How do you grip a surface that is greasy in some places and charged in others? That is the problem posed by this site on XoxI, a Streptomyces protein, where aromatic rings, isoleucines and prolines sit alongside acidic side chains. Covering the nonpolar groups can pay, but burying a carboxylate without a partner is costly.

Here is the target: MATTTASLDLPQDPDRVWQLIGGFGSLPDWLPYIPESELSEGGRVRRLTNQDGSVIIERLQAFDHDARSYSYAIEQAPFPVTGYLSTLRVHAVPGSPHASRVEWSGTFTPAGVGDAEAEDLFHGIYTDGLAALEKTMGA

And here is our starting binder, an antibody Fv: VH: QVQLQESGAGLVKPSETLSLTCGVAGGSLYFAIFSWIRQPPGKGLEWIGEILGLRIKKYNPSLKSRVTISVDTSKSQFSLKLSSVTAADTAVYYCARMISQTPDDKWFEYWGQGTLVTVSS VL: DIQMTQSPSILSASVGDRVTITCRASQSISNYLAWYQQKPGKAPTLVIYDASTLQSGVPSRFSGTESGTEFTLTISSLQPDDFATYYCQQYYDTPWTFGQGTKLEIK

A model of the two together, with the target as the first chain:
């Protein structure tokens, strides 16, 4: 129904970026506002505990190591959407073996809010997360 | 845990704009629902409005034409502006944070200490 | 708007008494109701959510029940710390609304 995408170019090769962000349980390693991620159900579910103790639960839908991508759905979160599916992907940049493009995208059905409001919410989450990634990799 | 603290002018003249800020410590602004709630002296509580994820705003219809809620992520703050105030807007103003497991669970688990704003000439 | 009507407005009681505070919704709100305690000069604190679930750290003498659109907060044996004003709040539909409060006073 509604969709949004954010991307970021990084001066690190795709395998180095994927090593940091490609684990479904790895968000605490690069998102400072998510200090805890606990895996369950054989690594298919992540329980994200935020700094304020609130909890988001997400389920892995697809994982492709060779394509450097994974997709996930929300099981529990305060966001006003249904049918949420998000993909995190690391692209190689043709002709630039030491550069990457990270893409974070989502599709969802807004619930009780407009399409633009829901798209802006997740676009903001993705762009802020990618900014934190850039800081982590560049520091 | 989460700590919330209101600040702003305690005295506002009629017809002017009430402006308050809530500082947030020990929590994320991104995945949380923050609200403003007020209480006239000796009276009950009134929800003013909320912001979710820095973007999605809902306001009490009785105040909607006069209310703006905004966020400054660089200062870890969210703010209330209430325009065209009258004596009826004199109240203790609280900021509050909801712990919600779903979008429909809207109780207030964390509250600031409150700040009295008096509207008087 | 969903109106929440509390009764009584003032309740006088003694330490050790069993007291009951009632909140009535103007329509069905399922179990989407919270109770708050507020002491003079302080912010409200959460006592019960989902009509009957005690917040962490709240003494077991507090309980909540529901029947239709009527919600009840019960304190089974009052302690000195329980004298305060109590508010219900619905979160079924916006605007989120509170009852007008019940002041629980020492007799």
């Amino acid at each position: 129904m509604a969709t949004t995408t954010a991307s970021l170019d990084l001066p690190q090769d795709p395998d180095r970026v994927w090593q940091l962000i490609g684990g479904f349980g790895s968000l605490p390693d690069w998102l400072p506002y998510i200090p805890e991620s606990e895996l369950s159900e054989g690594g298919r579910v992540r329980r994200l505990t935020n700094q304020d103790g609130s909890v988001i639960i997400e389920r892995l839908q697809a994982f492709d190591h060779d394509a450097r991508s994974y997709s996930y759905a929300i099981e529990q979160a305060p966001f006003p959407v249904t049918g949420y599916l998000s993909t995190l992907r690391v692209h190689a940049v043709p002709g630039s073996p030491h550069a990457s493009r990270v893409e974070w995208s989502g599709t969802f059905t807004p619930a009780g809010v407009g399409d633009a409001e829901a798209e802006d919410l997740f676009h903001g989450i993705y762009t802020d997360g990618l900014a934190a990634l850039e800081k982590t990799m560049g520091a | 845990q989460v700590q919330l603290q209101e600040s702003g002018a305690g005295l506002v003249k009629p017809s002017e704009t009430l402006s308050l800020t809530c500082g947030v410590a020990g929590g994320s602004l991104y995945f949380a629902i923050f609200s403003w709630i007020r209480q006239p002296p000796g009276k009950g509580l009134e929800w003013i409005g909320e912001i979710l994820g820095l973007r999605i705003k809902k306001y009490n219809p009785s105040l909607k034409s006069r209310v703006t809620i905004s966020v400054d992520t660089s200062k870890s703050q969210f703010s209330l502006k209430l325009s065209s105030v009258t004596a009826a807007d004199t109240a203790v103003y609280y900021c509050a944070r909801m712990i919600s497991q779903t979008p429909d669970d809207k109780w207030f688990e964390y509250w600031g200490q409150g700040t009295l704003v008096t509207v008087s000439s | 708007d969903i109106q929440m009507t509390q009764s009584p407005s003032i309740l006088s009681a003694s330490v050790g008494d069993r007291v009951t505070i009632t909140c009535r919704a103007s329509q069905s709100i399922s179990n989407y109701l919270a109770w708050y305690q507020q002491k003079p000069g302080k912010a409200p604190t959460l006592v019960i959510y989902d009509a009957s679930t005690l917040q962490s750290g709240v003494p077991s003498r507090f309980s909540g029940t529901e029947s239709g659109t009527e919600f009840t907060l019960t304190i089974s044996s009052l302690q000195p710390d329980d004298f305060a004003t109590y508010y219900c709040q619905q979160y079924y539909d916006t605007p989120w609304t509170f009852g007008q409060g019940t002041k629980l006073e020492i007799k």

The structures and binding outcomes are all predictions, with no measured affinities behind them. Binder residues take H: for the heavy chain or L: for the light, and target residues have no prefix. Numbering runs sequentially along each chain, without an antibody scheme. Every design is built on the running best and compared with it.

## Design 1

We begin with R to Q at position H:55, in CDR-H2. The arginine forms a salt bridge with D120, hydrogen-bonds to its backbone, and lies against D120 and L121. Computed binding goes down, so we keep the start. The variant has no reliable pose, but a shorter, neutral side chain probably serves this acidic helix less well.

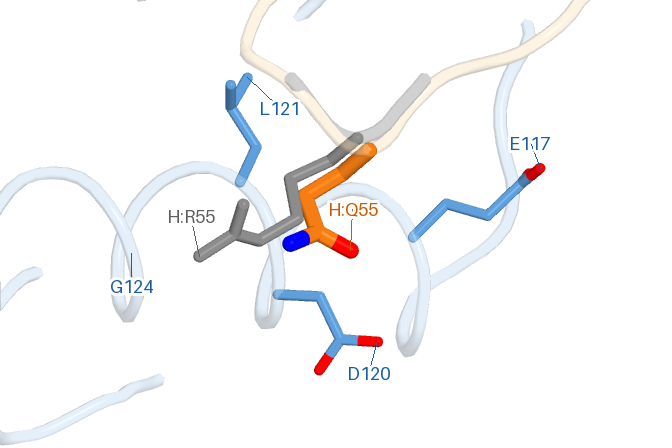
R to Q at position H:55 near D120 and L121, with the old side chain in gray, the new one in orange and target residues in blue. Here and below, any dashes link polar atoms that lie close in one sampled model; some don't hold up in repeat predictions, and the text doesn't count them.

## Design 2

Now take S to E at position H:28, in CDR-H1, where serine just grazes Y33, Q51 and D52. The calculation is indifferent, and serine stays. Glutamate rests against Y33 and N50, and H:R55 reaches G124, while H:R97 loses its packing with D52. Gains and losses may simply cancel.

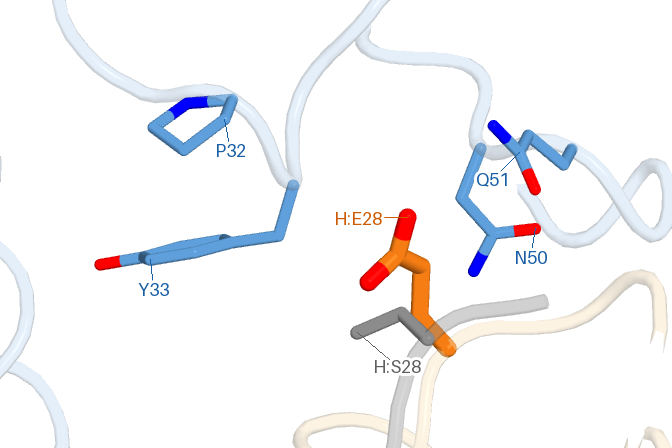
S to E at position H:28, with Y33, N50 and Q51.

## Design 3

In CDR-H3 we try Q to D at position H:101. The glutamine touches Q76 and hydrogen-bonds to it. Computed binding holds about level, so the change is dropped. Aspartate keeps both interactions, suggesting that either polar group can partner the target's amide.

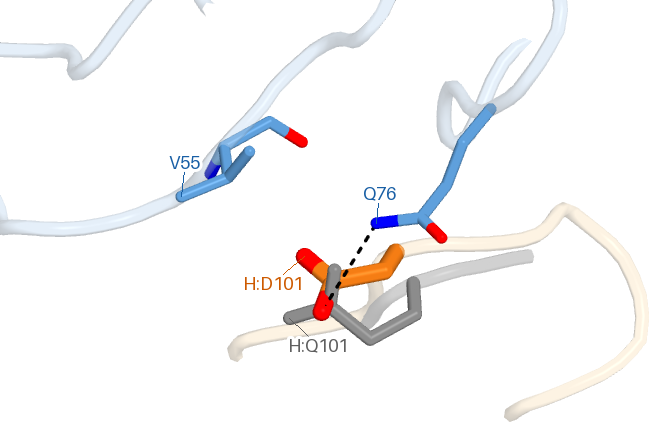
Q to D at position H:101, beside V55 and Q76.

## Design 4

What about L to G at position H:52? This CDR-H2 leucine leans on P80. The calculation strongly disfavors the change, and leucine stays. There is no dependable complex to inspect, but glycine likely both removes nonpolar cover and loosens the loop.

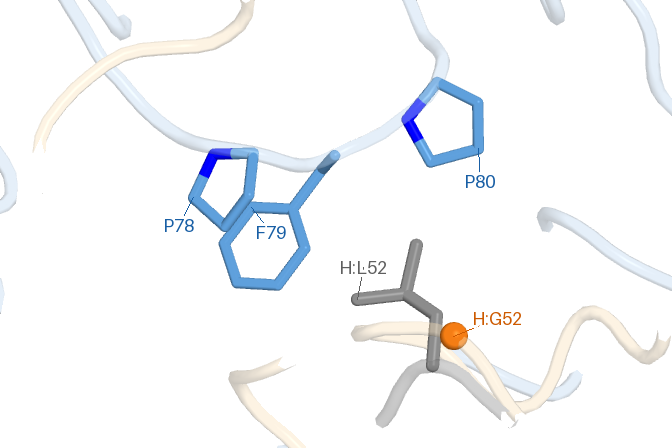
L to G at position H:52, overlaid on the earlier pose near P78, F79 and P80.

## Design 5

We return to the serine that skims Y33, Q51 and D52, with S to Q at position H:28. Computed binding hardly moves, and we keep serine. Glutamine meets N50, while H:Y110 gains contact with D52 and a hydrogen bond to its backbone. Extra contacts, you see, need not bring a predicted benefit.

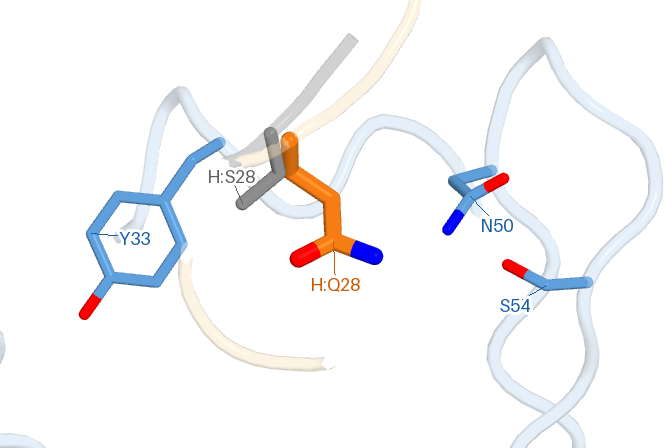
S to Q at position H:28, with Y33, N50 and S54.

## Design 6

Next is A to E at position H:32, a CDR-H1 alanine in faint contact with D52. Computed binding falls sharply, so alanine remains. No clear pose emerges. Plausibly, a larger, negative side chain crowds this spot and repels D52.

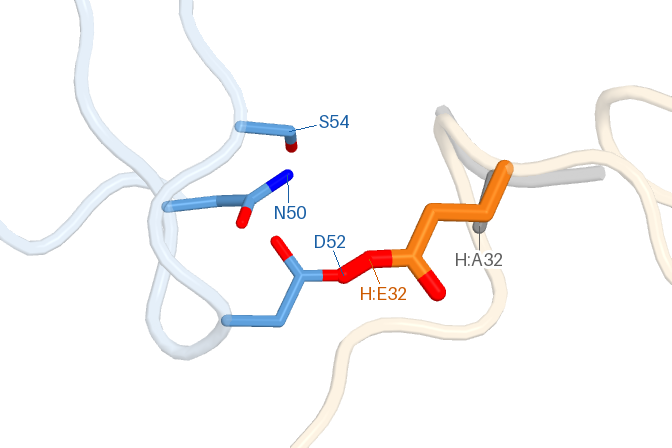
A to E at position H:32, near N50, D52 and S54.

## Design 7

Next door, we make F to N at position H:31. The ring nestles among Y33, I34, I56, F79 and I125. This design is heavily disfavored by the calculation and set aside. Its placement is uncertain, but a small polar amide is presumably a poor filling for such a hydrophobic pocket.

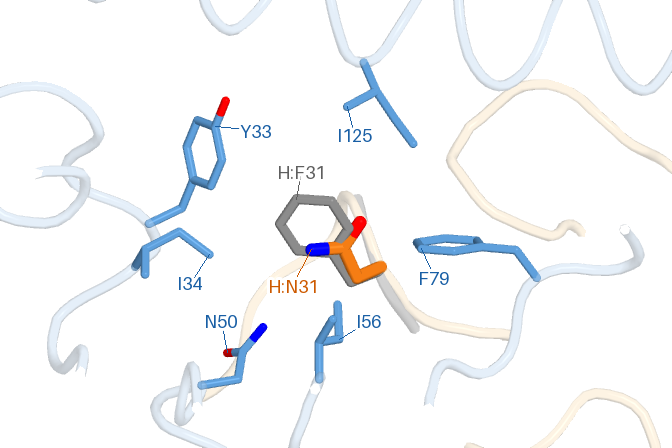
F to N at position H:31, among Y33, I34, I56, F79 and I125.

## Design 8

Here two changes come together: F to V at position H:31, in that same pocket, and T to W at position H:102, where the CDR-H3 threonine brushes A77 and P78. Computed binding drops steeply, and neither is kept. With no trustworthy pose, we can only guess: valine may be too short, tryptophan too bulky, or both.

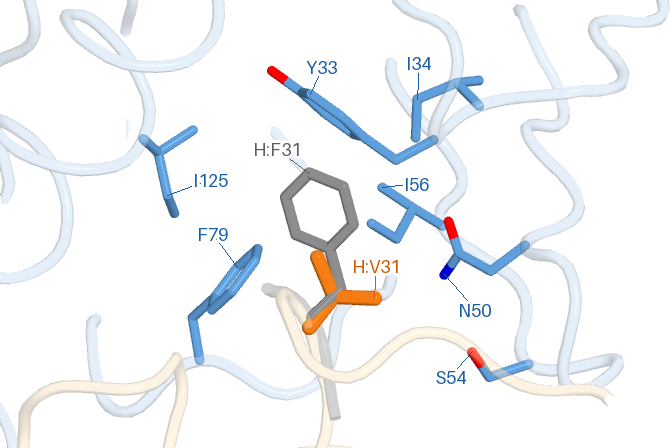
F to V at position H:31, with Y33, I34, I56, F79 and I125.

## Design 9

Consider I to L at position H:56, where the CDR-H2 isoleucine contacts P80, V113, E117 and L121. Computed binding goes up, and this becomes the running best. Leucine retains P80, V113 and E117. Nearby, H:L52 loses P80, and H:R55 shifts its packing from D120 and L121 to G124. The two side chains are isomers, so the benefit likely comes from shape and from how the loop settles.

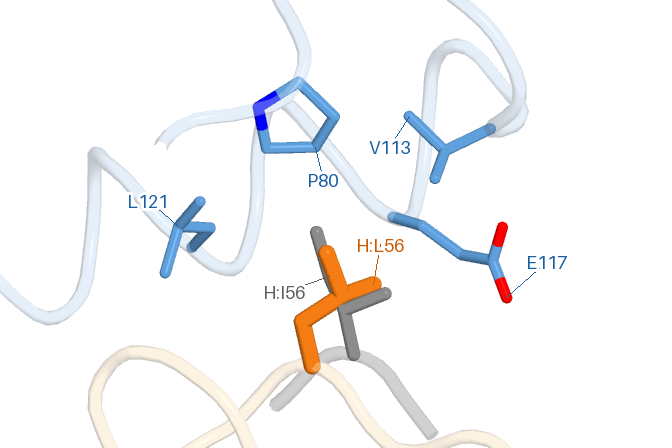
I to L at position H:56, with P80, V113, E117 and L121.

## Design 10

Now we pair R to K at position H:55 with Y to R at position H:110, in CDR-H3. In the running best, H:R55 touches G124 and forms a salt bridge with D128, while H:Y110 hydrogen-bonds to the backbone of D52. The calculation disfavors the pair, and we leave it behind. Lysine bridges to D120 instead, and H:R110 finds no lasting partner. Either change could be responsible.

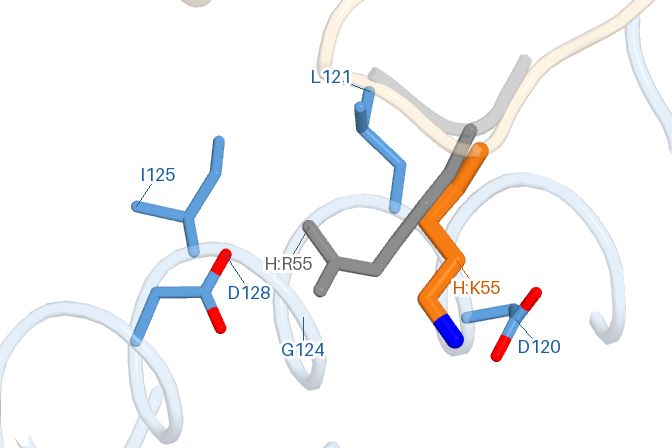
R to K at position H:55, alongside D120, G124 and D128.

## Design 11

Back in CDR-H1 comes Y to H at position H:30. The tyrosine lies against Y33 and D128. The calculation favors histidine, which joins H:L56 in the running best. It keeps Y33 and lets go of D128, while H:F31 recovers contacts with Y33 and I125 seen in the start. Perhaps the smaller ring lets its neighbor seat better.

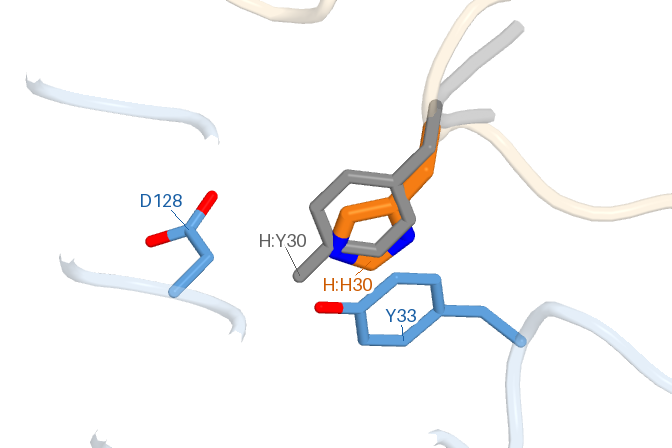
Y to H at position H:30, with Y33 and D128.

## Design 12

We combine F to L at position H:31 with I to T at position H:33. The phenylalanine contacts Y33, I34, I56, F79 and I125; the isoleucine scarcely reaches P78. Up goes computed binding, and both changes enter the running best. Leucine holds all of that pocket but Y33, threonine makes no persistent target contact, and H:P103 picks up F79. Leucine may fit more comfortably, or threonine may help the loop indirectly; we cannot separate them.

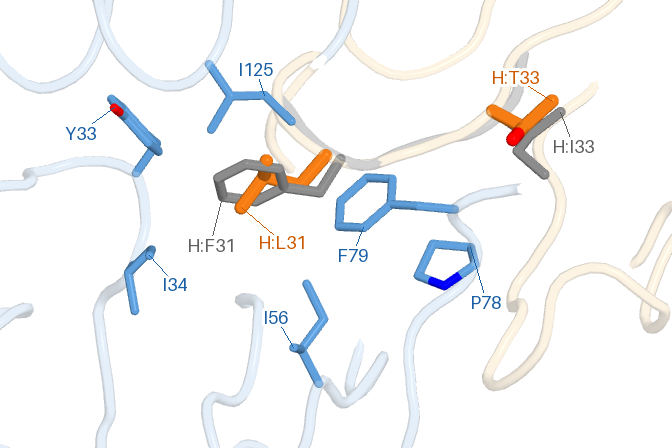
F to L at position H:31 and I to T at position H:33, with I34, I56, P78, F79 and I125.

## Design 13

Suppose we make H to Y at position H:30 and L to F at position H:31. The histidine touches Y33, and the leucine I34, I56, F79 and I125. Computed binding declines, so the running best stands. Tyrosine still meets Y33, phenylalanine adds Y33 to the pocket contacts, and H:R97 gains packing with D52. These contacts don't explain the decline, though it agrees with the earlier preference for histidine.

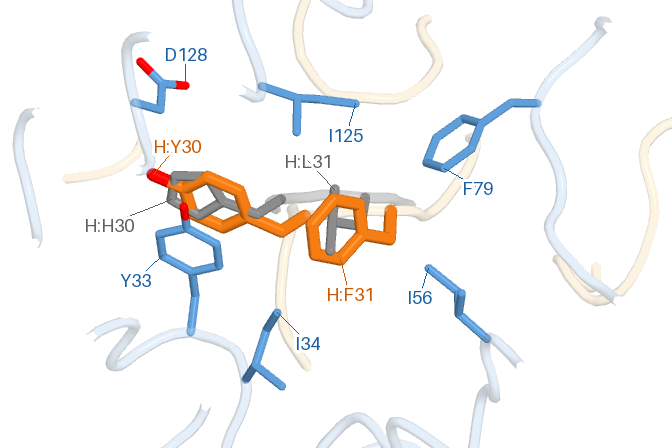
H to Y at position H:30 and L to F at position H:31, with Y33, I34, I56, F79 and I125.

## Design 14

This design carries H to F at position H:30 and G to N at position H:53. The histidine rests on Y33, and the CDR-H2 glycine only grazes L121. The pair is disfavored by the calculation and dropped. Yet phenylalanine contacts Y33 and D128, and asparagine reaches L121 and I125. A nonpolar ring beside a carboxylate may be costly, or the loop may need glycine's flexibility.

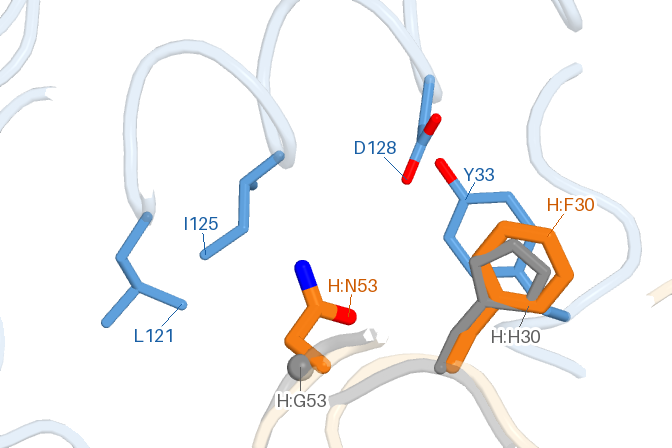
H to F at position H:30 and G to N at position H:53, with Y33, L121, I125 and D128.

## Design 15

Take L to I at position H:31 together with G to K at position H:53. The leucine sits among I34, I56, F79 and I125, and the glycine lightly touches L121. Computed binding plunges, and we keep neither change. No convincing pose is found. Isoleucine's branch near the backbone might fit badly, or lysine might lack room against the helix.

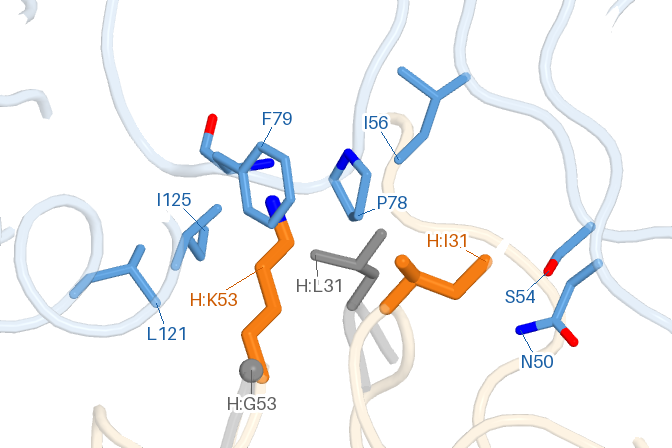
L to I at position H:31 and G to K at position H:53, overlaid on the earlier pose near I56, F79, L121 and I125.

## Design 16

Now we make L to K at position H:31 alone, replacing the side chain that meets I34, I56, F79 and I125. The calculation comes down hard against it, and leucine stays. The variant cannot be placed reliably, but burying a charge among nonpolar groups is the likely penalty.

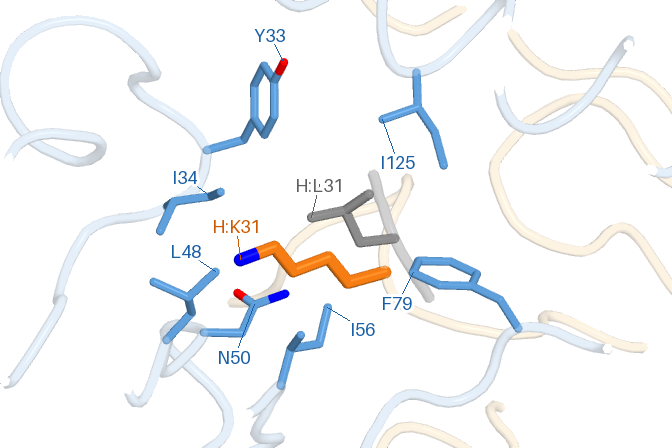
L to K at position H:31, overlaid on the earlier pose among I34, I56, F79 and I125.

## Design 17

Here L to F at position H:31 replaces that same pocket leucine, alongside S to N at position H:100, a CDR-H3 serine that skims P78. Computed binding is essentially unchanged, so the running best holds. Phenylalanine gains Y33 but misses I125, and asparagine contacts S54 and P78. Meanwhile H:R97 loses its hydrogen bond to S54, and H:Q101 its packing with Q76. It looks like an even trade.

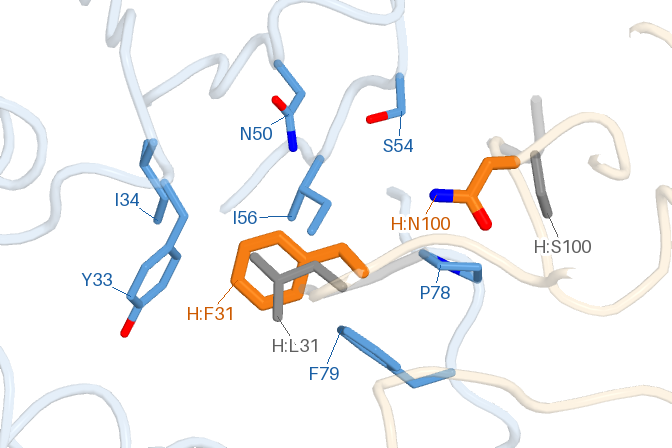
L to F at position H:31 and S to N at position H:100, with Y33, I34, S54, I56, P78 and F79.

## What this target wants

The overall best is design 12: VH: QVQLQESGAGLVKPSETLSLTCGVAGGSLHLATFSWIRQPPGKGLEWIGEILGLRLKKYNPSLKSRVTISVDTSKSQFSLKLSSVTAADTAVYYCARMISQTPDDKWFEYWGQGTLVTVSS VL: DIQMTQSPSILSASVGDRVTITCRASQSISNYLAWYQQKPGKAPTLVIYDASTLQSGVPSRFSGTESGTEFTLTISSLQPDDFATYYCQQYYDTPWTFGQGTKLEIK

It differs from the start in H:H30, H:L31, H:T33 and H:L56. The calculation favors it over the start by a wide margin and models its interface with confidence.

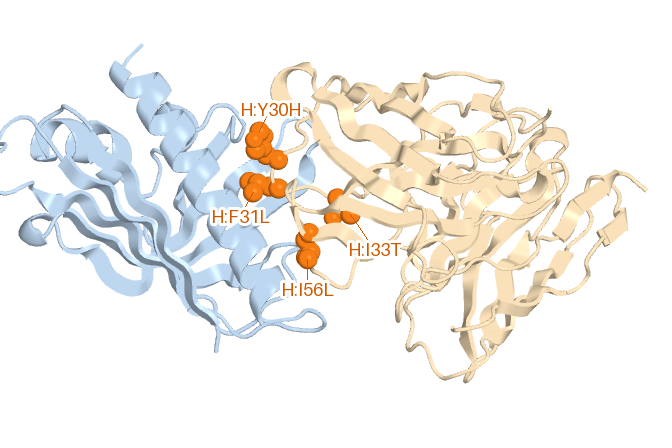
The whole final complex, with the target in pale blue, the binder in pale orange and side chains that differ from the start as orange spheres.

So what should you take away? The heavy chain carries the modelled interface, and the predictions favor a hydrophobic anchor at H:31, against I34, I56, F79 and I125. Leucine and phenylalanine both serve. Asparagine and lysine are strongly disfavored, while valine and isoleucine fare badly in paired changes that leave their own roles uncertain.

Around that anchor, the predictions favor histidine at H:30 against Y33, leucine at H:52 over P78 and F79, and leucine at H:56 against P80, V113, E117 and L121. Arginines answer the acids, with H:R55 bridging to D128 and H:R97, which is never varied, to D52. Glutamine or aspartate at H:101 can partner Q76, and H:28 tolerates the polar replacements tried.

The calculation steers us away from glycine at H:52, glutamate at H:32 beside D52, and giving up the arginine at H:55. Less certainly, it argues against enlarging H:G53. What it appears to reward is well-fitted nonpolar side chains with complementary charges around them, more than added contact for its own sake.